Student: How can a nanobody grip a surface that mixes oily side chains with charged glutamates and lysines? The target is a response regulatory domain-containing protein from Desulfobacteraceae.

Target: MCRSFLVVDDSKSMRSAIKRTILRAGFDDLKIFEAKDGKEALCLIESTPIDLIITDYNMPEMDGFEFITILKGKRDYKDIPVLLMTGEINEDKLEKFKNIGVNVHIKKDIKPEEIKPILSFTLNKFE

Starting nanobody: QVQLQESGGGLVQAGGSLRLSCAASGNTLGTYIMGWYRQAPGKEREFVAAINSAGQTLYADSVKGRFTISRDNAKNTVYLQMNSLKPEDTAVYYCASLDNGYWGQGTQVTVSS

Tutor: It must cover the oily parts without stranding charges away from water. Every structure and binding outcome here is computed, not measured. Numbering is sequential along each chain, not an antibody scheme, and all edits are in the binder.

Student: What do leucine 58 to lysine and asparagine 100 to proline do to affinity?

Tutor: They reduce predicted affinity sharply. In CDR2, Leu58 lies against target Pro117, Ser120 and Phe121, while CDR3's Asn100 only grazes the target. The mutant has no reliable pose, perhaps because lysine brings charge to an oily patch.

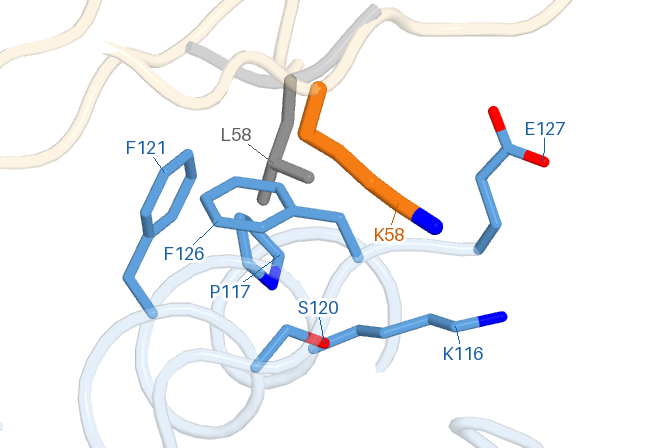
Leucine 58 to lysine near target Pro117, Ser120 and Phe121, with old side chains gray, new ones orange and target residues blue. The close-ups each come from a single predicted structure, whose polar contacts are dashed; only those that persist from model to model count as bonds in the text.

Student: Rate tyrosine 32 to aspartate, leucine 58 to valine and asparagine 100 to proline.

Tutor: Negative for predicted affinity. The shorter Val58 keeps only target Phe121, and CDR1's Asp32 loses a faint touch on target Asn103. Pro100 meets target Ile89 and His105, but binder Asp99 loses its backbone hydrogen bond to His105.

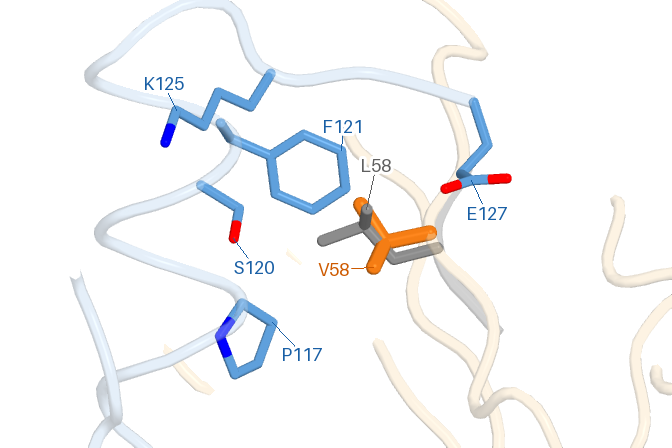
Leucine 58 to valine near target Pro117, Ser120 and Phe121.

Student: Predict how threonine 31 to alanine, alanine 50 to phenylalanine and leucine 58 to asparagine affect complex formation.

Tutor: It is predicted to be strongly disfavoured, with no dependable pose. Thr31 has no steady contact, but Ala50 and Leu58 both meet target Phe121. A ring may crowd it, and asparagine offers less oily surface.

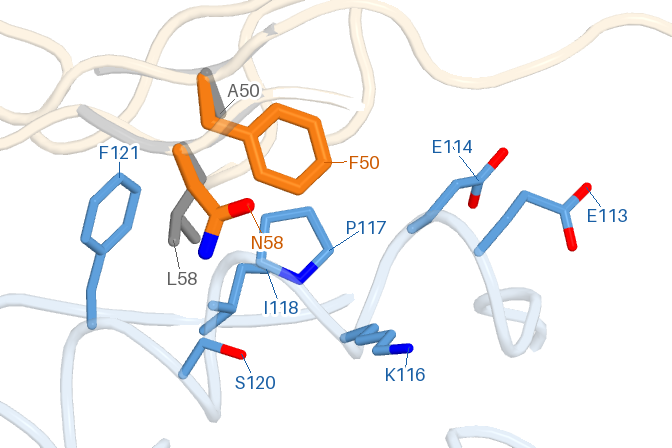
Leucine 58 to asparagine and alanine 50 to phenylalanine, overlaid on the baseline pose near target Pro117 and Phe121.

Student: What do alanine 50 to proline and leucine 98 to asparagine do to affinity?

Tutor: They lower it greatly in the prediction, leaving placement uncertain. CDR3's Leu98 covers target Pro117 and Ile118, a poor setting for an amide. Proline could also distort the binder strand facing target Phe121.

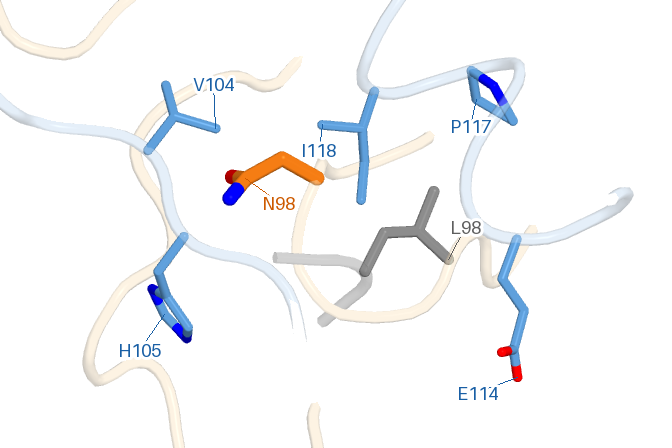
Leucine 98 to asparagine near target Pro117 and Ile118.

Student: Are asparagine 52 to tyrosine, glutamine 56 to phenylalanine and leucine 58 to tryptophan a downgrade?

Tutor: Yes, a large predicted downgrade. Asn52 and Leu58 rest on target Phe121, and Gln56 brushes it. No convincing pose emerges, so three new rings may be too bulky.

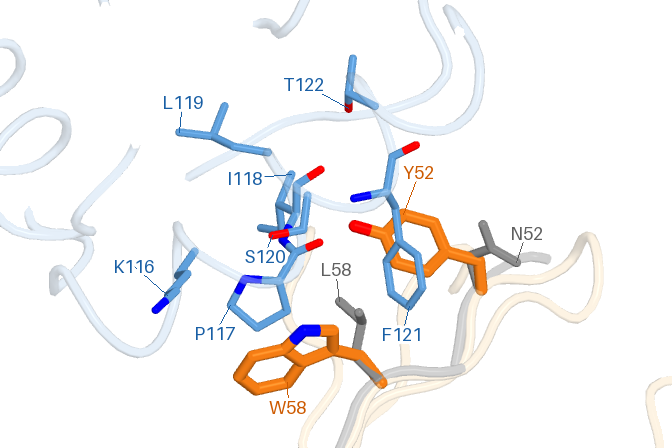
Leucine 58 to tryptophan and asparagine 52 to tyrosine, overlaid on the baseline pose near target Pro117 and Phe121.

Student: Suppose we try alanine 54 to arginine, glutamine 56 to asparagine and aspartate 99 to serine. An upgrade?

Tutor: Yes, a predicted upgrade, and all three enter the baseline. Asn56 now settles against target Phe121, while position 54 still lacks a steady partner. Where Asp99 bonds through its backbone to target His105, Ser99 nestles against that residue, hydrogen-bonds to its backbone and pairs backbones with target Lys107. Binder Asn100 also meets target Ile89. A small neutral residue may fit this strand better, though no edit is isolated.

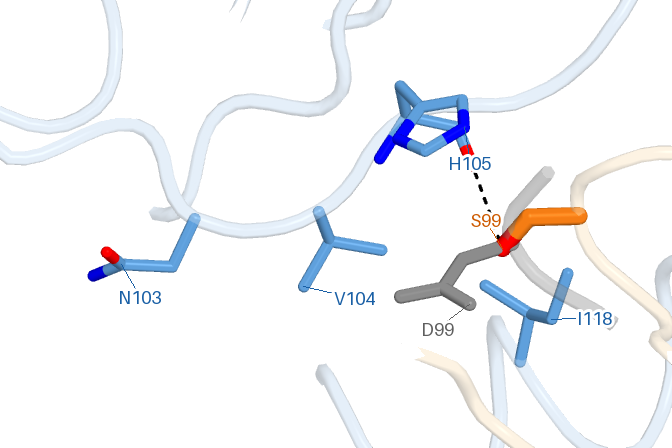
Aspartate 99 to serine near target Val104 and His105.

Student: What happens to affinity with isoleucine 51 to leucine, threonine 57 to valine and leucine 58 to phenylalanine?

Tutor: Predicted affinity falls steeply, and the pose becomes unreliable. Ile51 and Thr57 only skim target Phe121, whereas Leu58 fits against it. Oiliness is retained, so shape may matter.

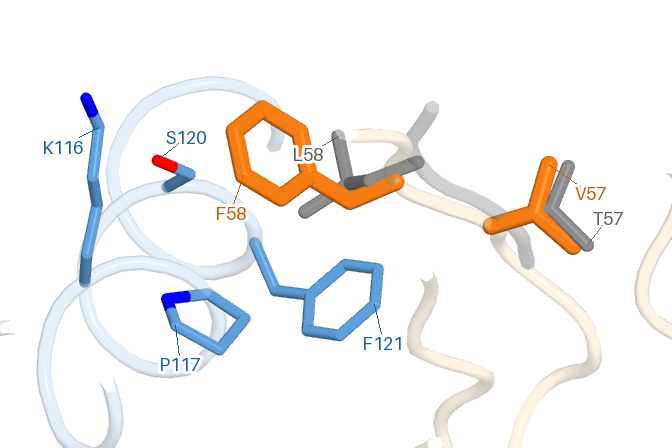
Leucine 58 to phenylalanine and threonine 57 to valine near target Pro117 and Phe121.

Student: How do isoleucine 33 to aspartate and isoleucine 51 to arginine rate?

Tutor: Strongly negative, most likely, with no credible pose predicted. CDR1's Ile33 covers target Ile118 and Phe121, where burying aspartate should be costly. Arginine might also unsettle CDR2.

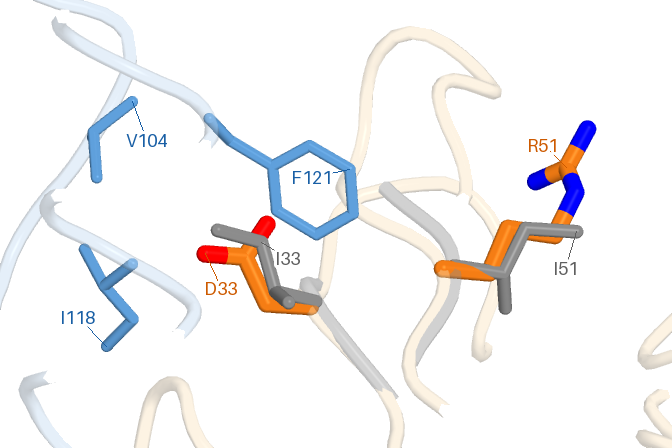
Isoleucine 33 to aspartate and isoleucine 51 to arginine, overlaid on the baseline pose near target Ile118 and Phe121.

Student: Predict complex formation with asparagine 56 to phenylalanine and serine 99 to aspartate.

Tutor: It is predicted to be heavily disfavoured. Position 56 trades target Phe121 for Phe126, and binder Arg54 meets target Glu127. Asp99 forfeits serine's hydrogen bonds to target His105 and Lys107. Yet aspartate bonds to His105 in the starting design, so it may not be solely responsible.

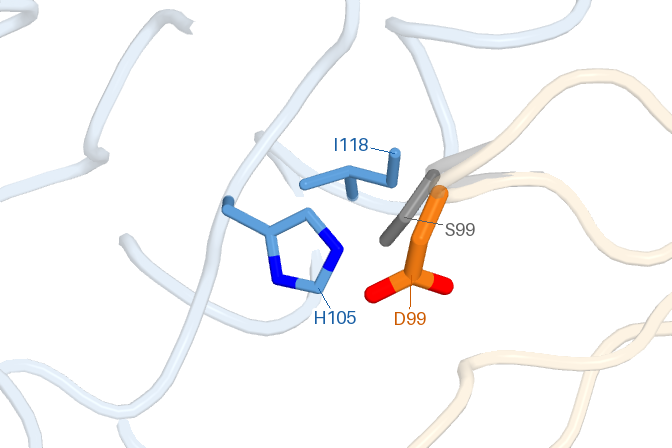
Serine 99 to aspartate near target His105 and Ile118.

Student: What do isoleucine 51 to methionine and leucine 58 to tyrosine do to affinity?

Tutor: They lower predicted affinity markedly, and no trustworthy pose remains. Ile51 hardly meets target Phe121, so the likelier cause is tyrosine fitting leucine's place on target Pro117, Ser120 and Phe121 poorly.

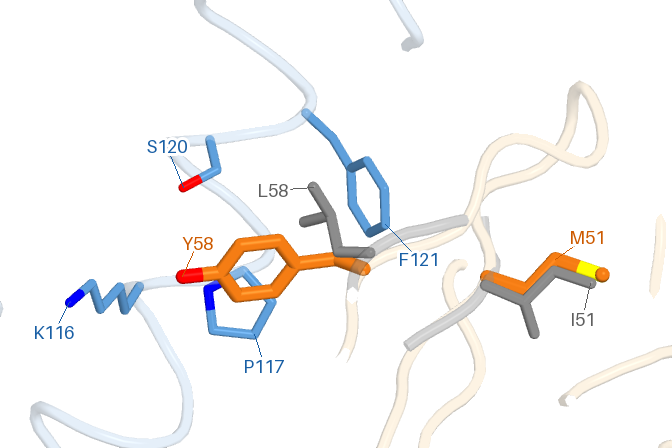
Leucine 58 to tyrosine and isoleucine 51 to methionine near target Pro117, Ser120 and Phe121.

Student: Should isoleucine 33 to methionine with glycine 101 to alanine count as a downgrade?

Tutor: Yes, a severe one by prediction. Met33 keeps target Ile118 and Phe121 and adds Val104. Ala101 leans on target Lys107, which glycine only grazes. These contacts don't explain the loss.

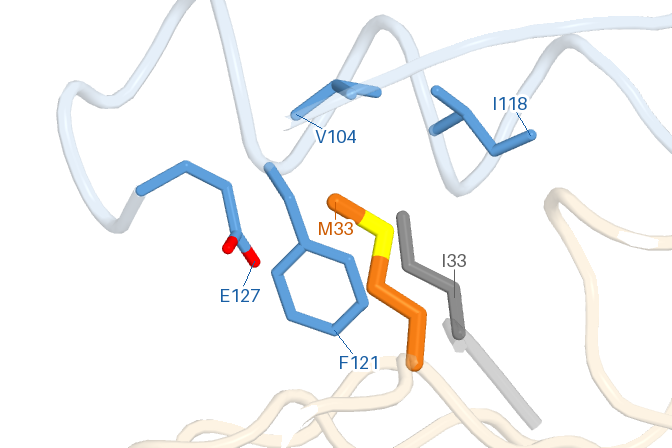
Isoleucine 33 to methionine near target Val104, Ile118 and Phe121.

Student: Suppose someone swaps glycine 30 to serine and threonine 31 to isoleucine. Is that an upgrade?

Tutor: Yes, an expected upgrade in binding, and both join the baseline. Neither new residue holds a steady contact, and Thr31's brush with target Lys98 disappears. However, binder Gln1, Leu29 and Tyr32 gain contacts with target Glu91, Lys98 and Asn103, respectively, while Ser99 loses its side-chain hold on target His105. The edits may help by reshaping CDR1.

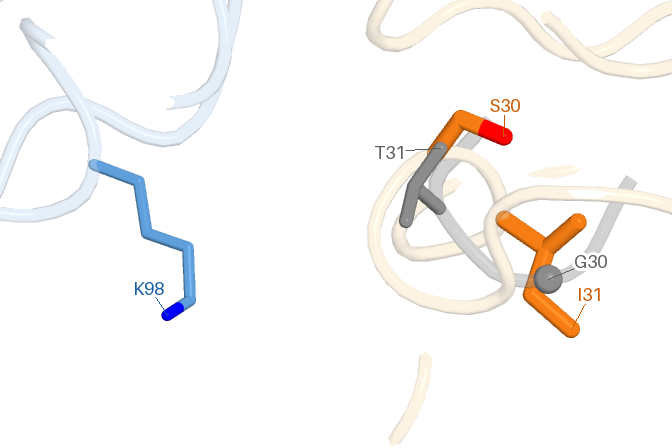
Threonine 31 to isoleucine and glycine 30 to serine near target Lys98.

Student: What about affinity with asparagine 100 to histidine and glycine 101 to glutamate?

Tutor: It is predicted to drop sharply, without a settled pose. Asn100 skims target Ile89, Leu94 and His105, and Gly101 skims target Lys107. Glutamate might seem to suit lysine, but the loop may need glycine's flexibility.

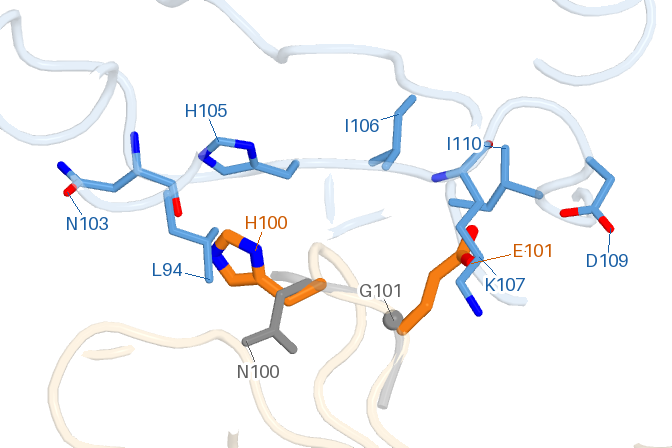
Asparagine 100 to histidine and glycine 101 to glutamate, overlaid on the baseline pose near target Leu94, His105 and Lys107.

Student: Rate threonine 57 to isoleucine with serine 99 to tryptophan.

Tutor: Very negative for predicted affinity, with no reliable placement. Thr57 is peripheral, but Ser99 now sits against target Val104 and pairs backbones with His105. Tryptophan probably cannot fit so close to that strand.

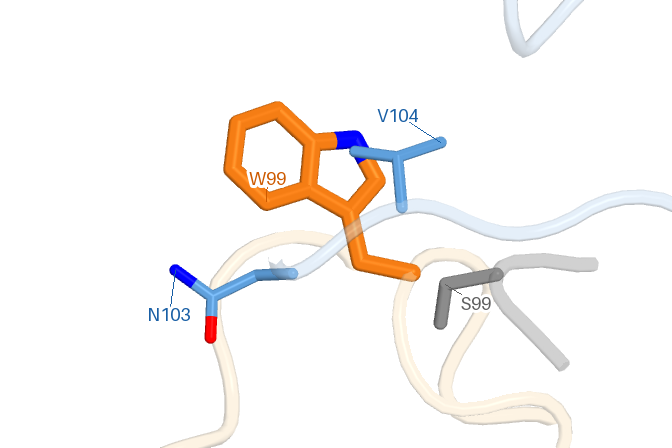
Serine 99 to tryptophan near target Asn103 and Val104.

Student: Predict the effect of leucine 29 to tyrosine and leucine 58 to phenylalanine on complex formation.

Tutor: It is predicted to be much less favoured. Tyr29 leaves target Lys98 for Leu94 and Glu91, bonding to the latter's backbone. Phe58 still meets target Pro117 and Phe121, so a ring can fit there. But binder Arg45 loses a salt bridge to target Glu114, and binder Gln1 and Tyr32 lose their contacts, suggesting a costly shift.

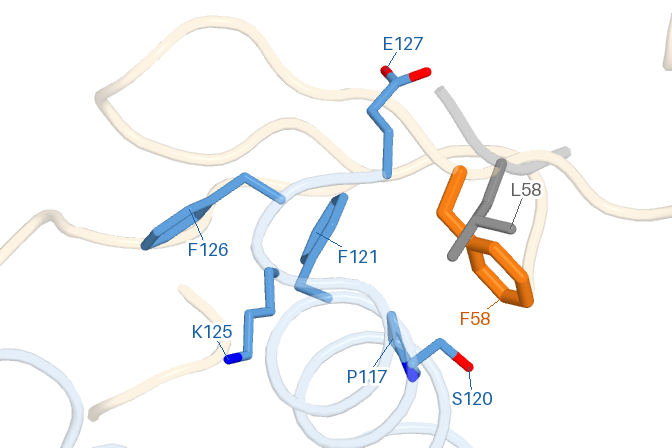
Leucine 58 to phenylalanine near target Pro117, Ser120 and Phe121.

Student: What do threonine 57 to arginine and asparagine 100 to isoleucine do to affinity?

Tutor: They raise predicted affinity, and the baseline takes both. Arg57 only grazes target Phe121, but Ile100 rests on target Leu94, an oily match that asparagine merely skims. Binder Thr28 and Gly101 gain hydrogen bonds to target Lys98 and Lys107, respectively, and Leu29 reaches target Asn103, though Ser99 leaves target Val104. Isoleucine is the plausible driver, but is not tested alone.

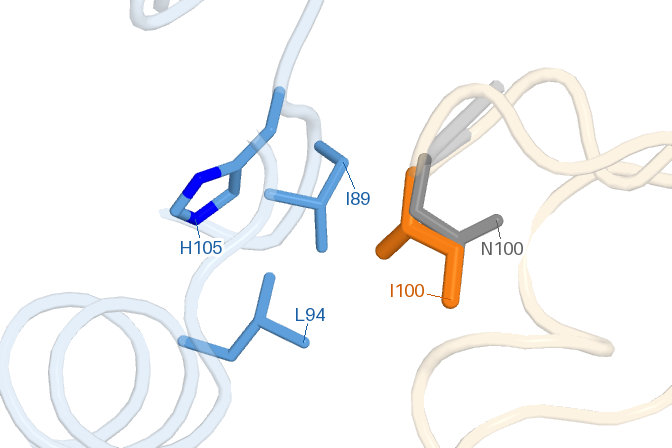
Asparagine 100 to isoleucine near target Ile89, Leu94 and His105.

Student: Which design is best overall?

Tutor: That mutant, with a confidently modelled interface and far better predicted binding than the start. It carries Ser30, Ile31, Arg54, Asn56, Arg57, Ser99 and Ile100.

Final design: QVQLQESGGGLVQAGGSLRLSCAASGNTLSIYIMGWYRQAPGKEREFVAAINSRGNRLYADSVKGRFTISRDNAKNTVYLQMNSLKPEDTAVYYCASLSIGYWGQGTQVTVSS

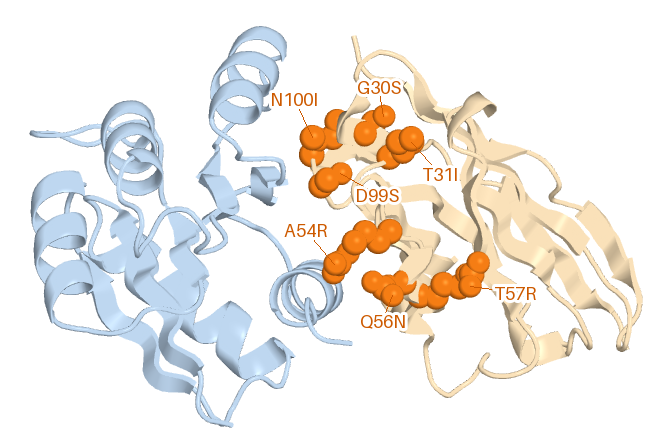
The final complex, with the target pale blue, the binder pale orange and side chains that differ from the start as orange spheres.

Student: So what does this target want?

Tutor: The predictions favor compact cover for the target's Pro117, Ile118 and Phe121, using the binder's oily Ile33, Leu58 and Leu98, tiny Ala50, and modest Asn52 and Asn56. Framework aromatics Tyr37, Phe47 and Trp103 meet target Glu113, Pro117 and Glu114, respectively.

Along the target strand, they favor small binder residues, Ser99 and Gly101, whose backbones bond to target His105 and Lys107. Beside them, oily binder Leu29 and Ile100 cover target Leu94, and binder Thr28 hydrogen-bonds to target Lys98.

They disfavor charged or polar replacements for binder Ile33, Leu58 and Leu98, extra rings around target Phe121, and added bulk at binder positions 99 and 101. Every mutant replacing Leu58 fares worse, but since edits always come in groups, each single-position preference remains an inference.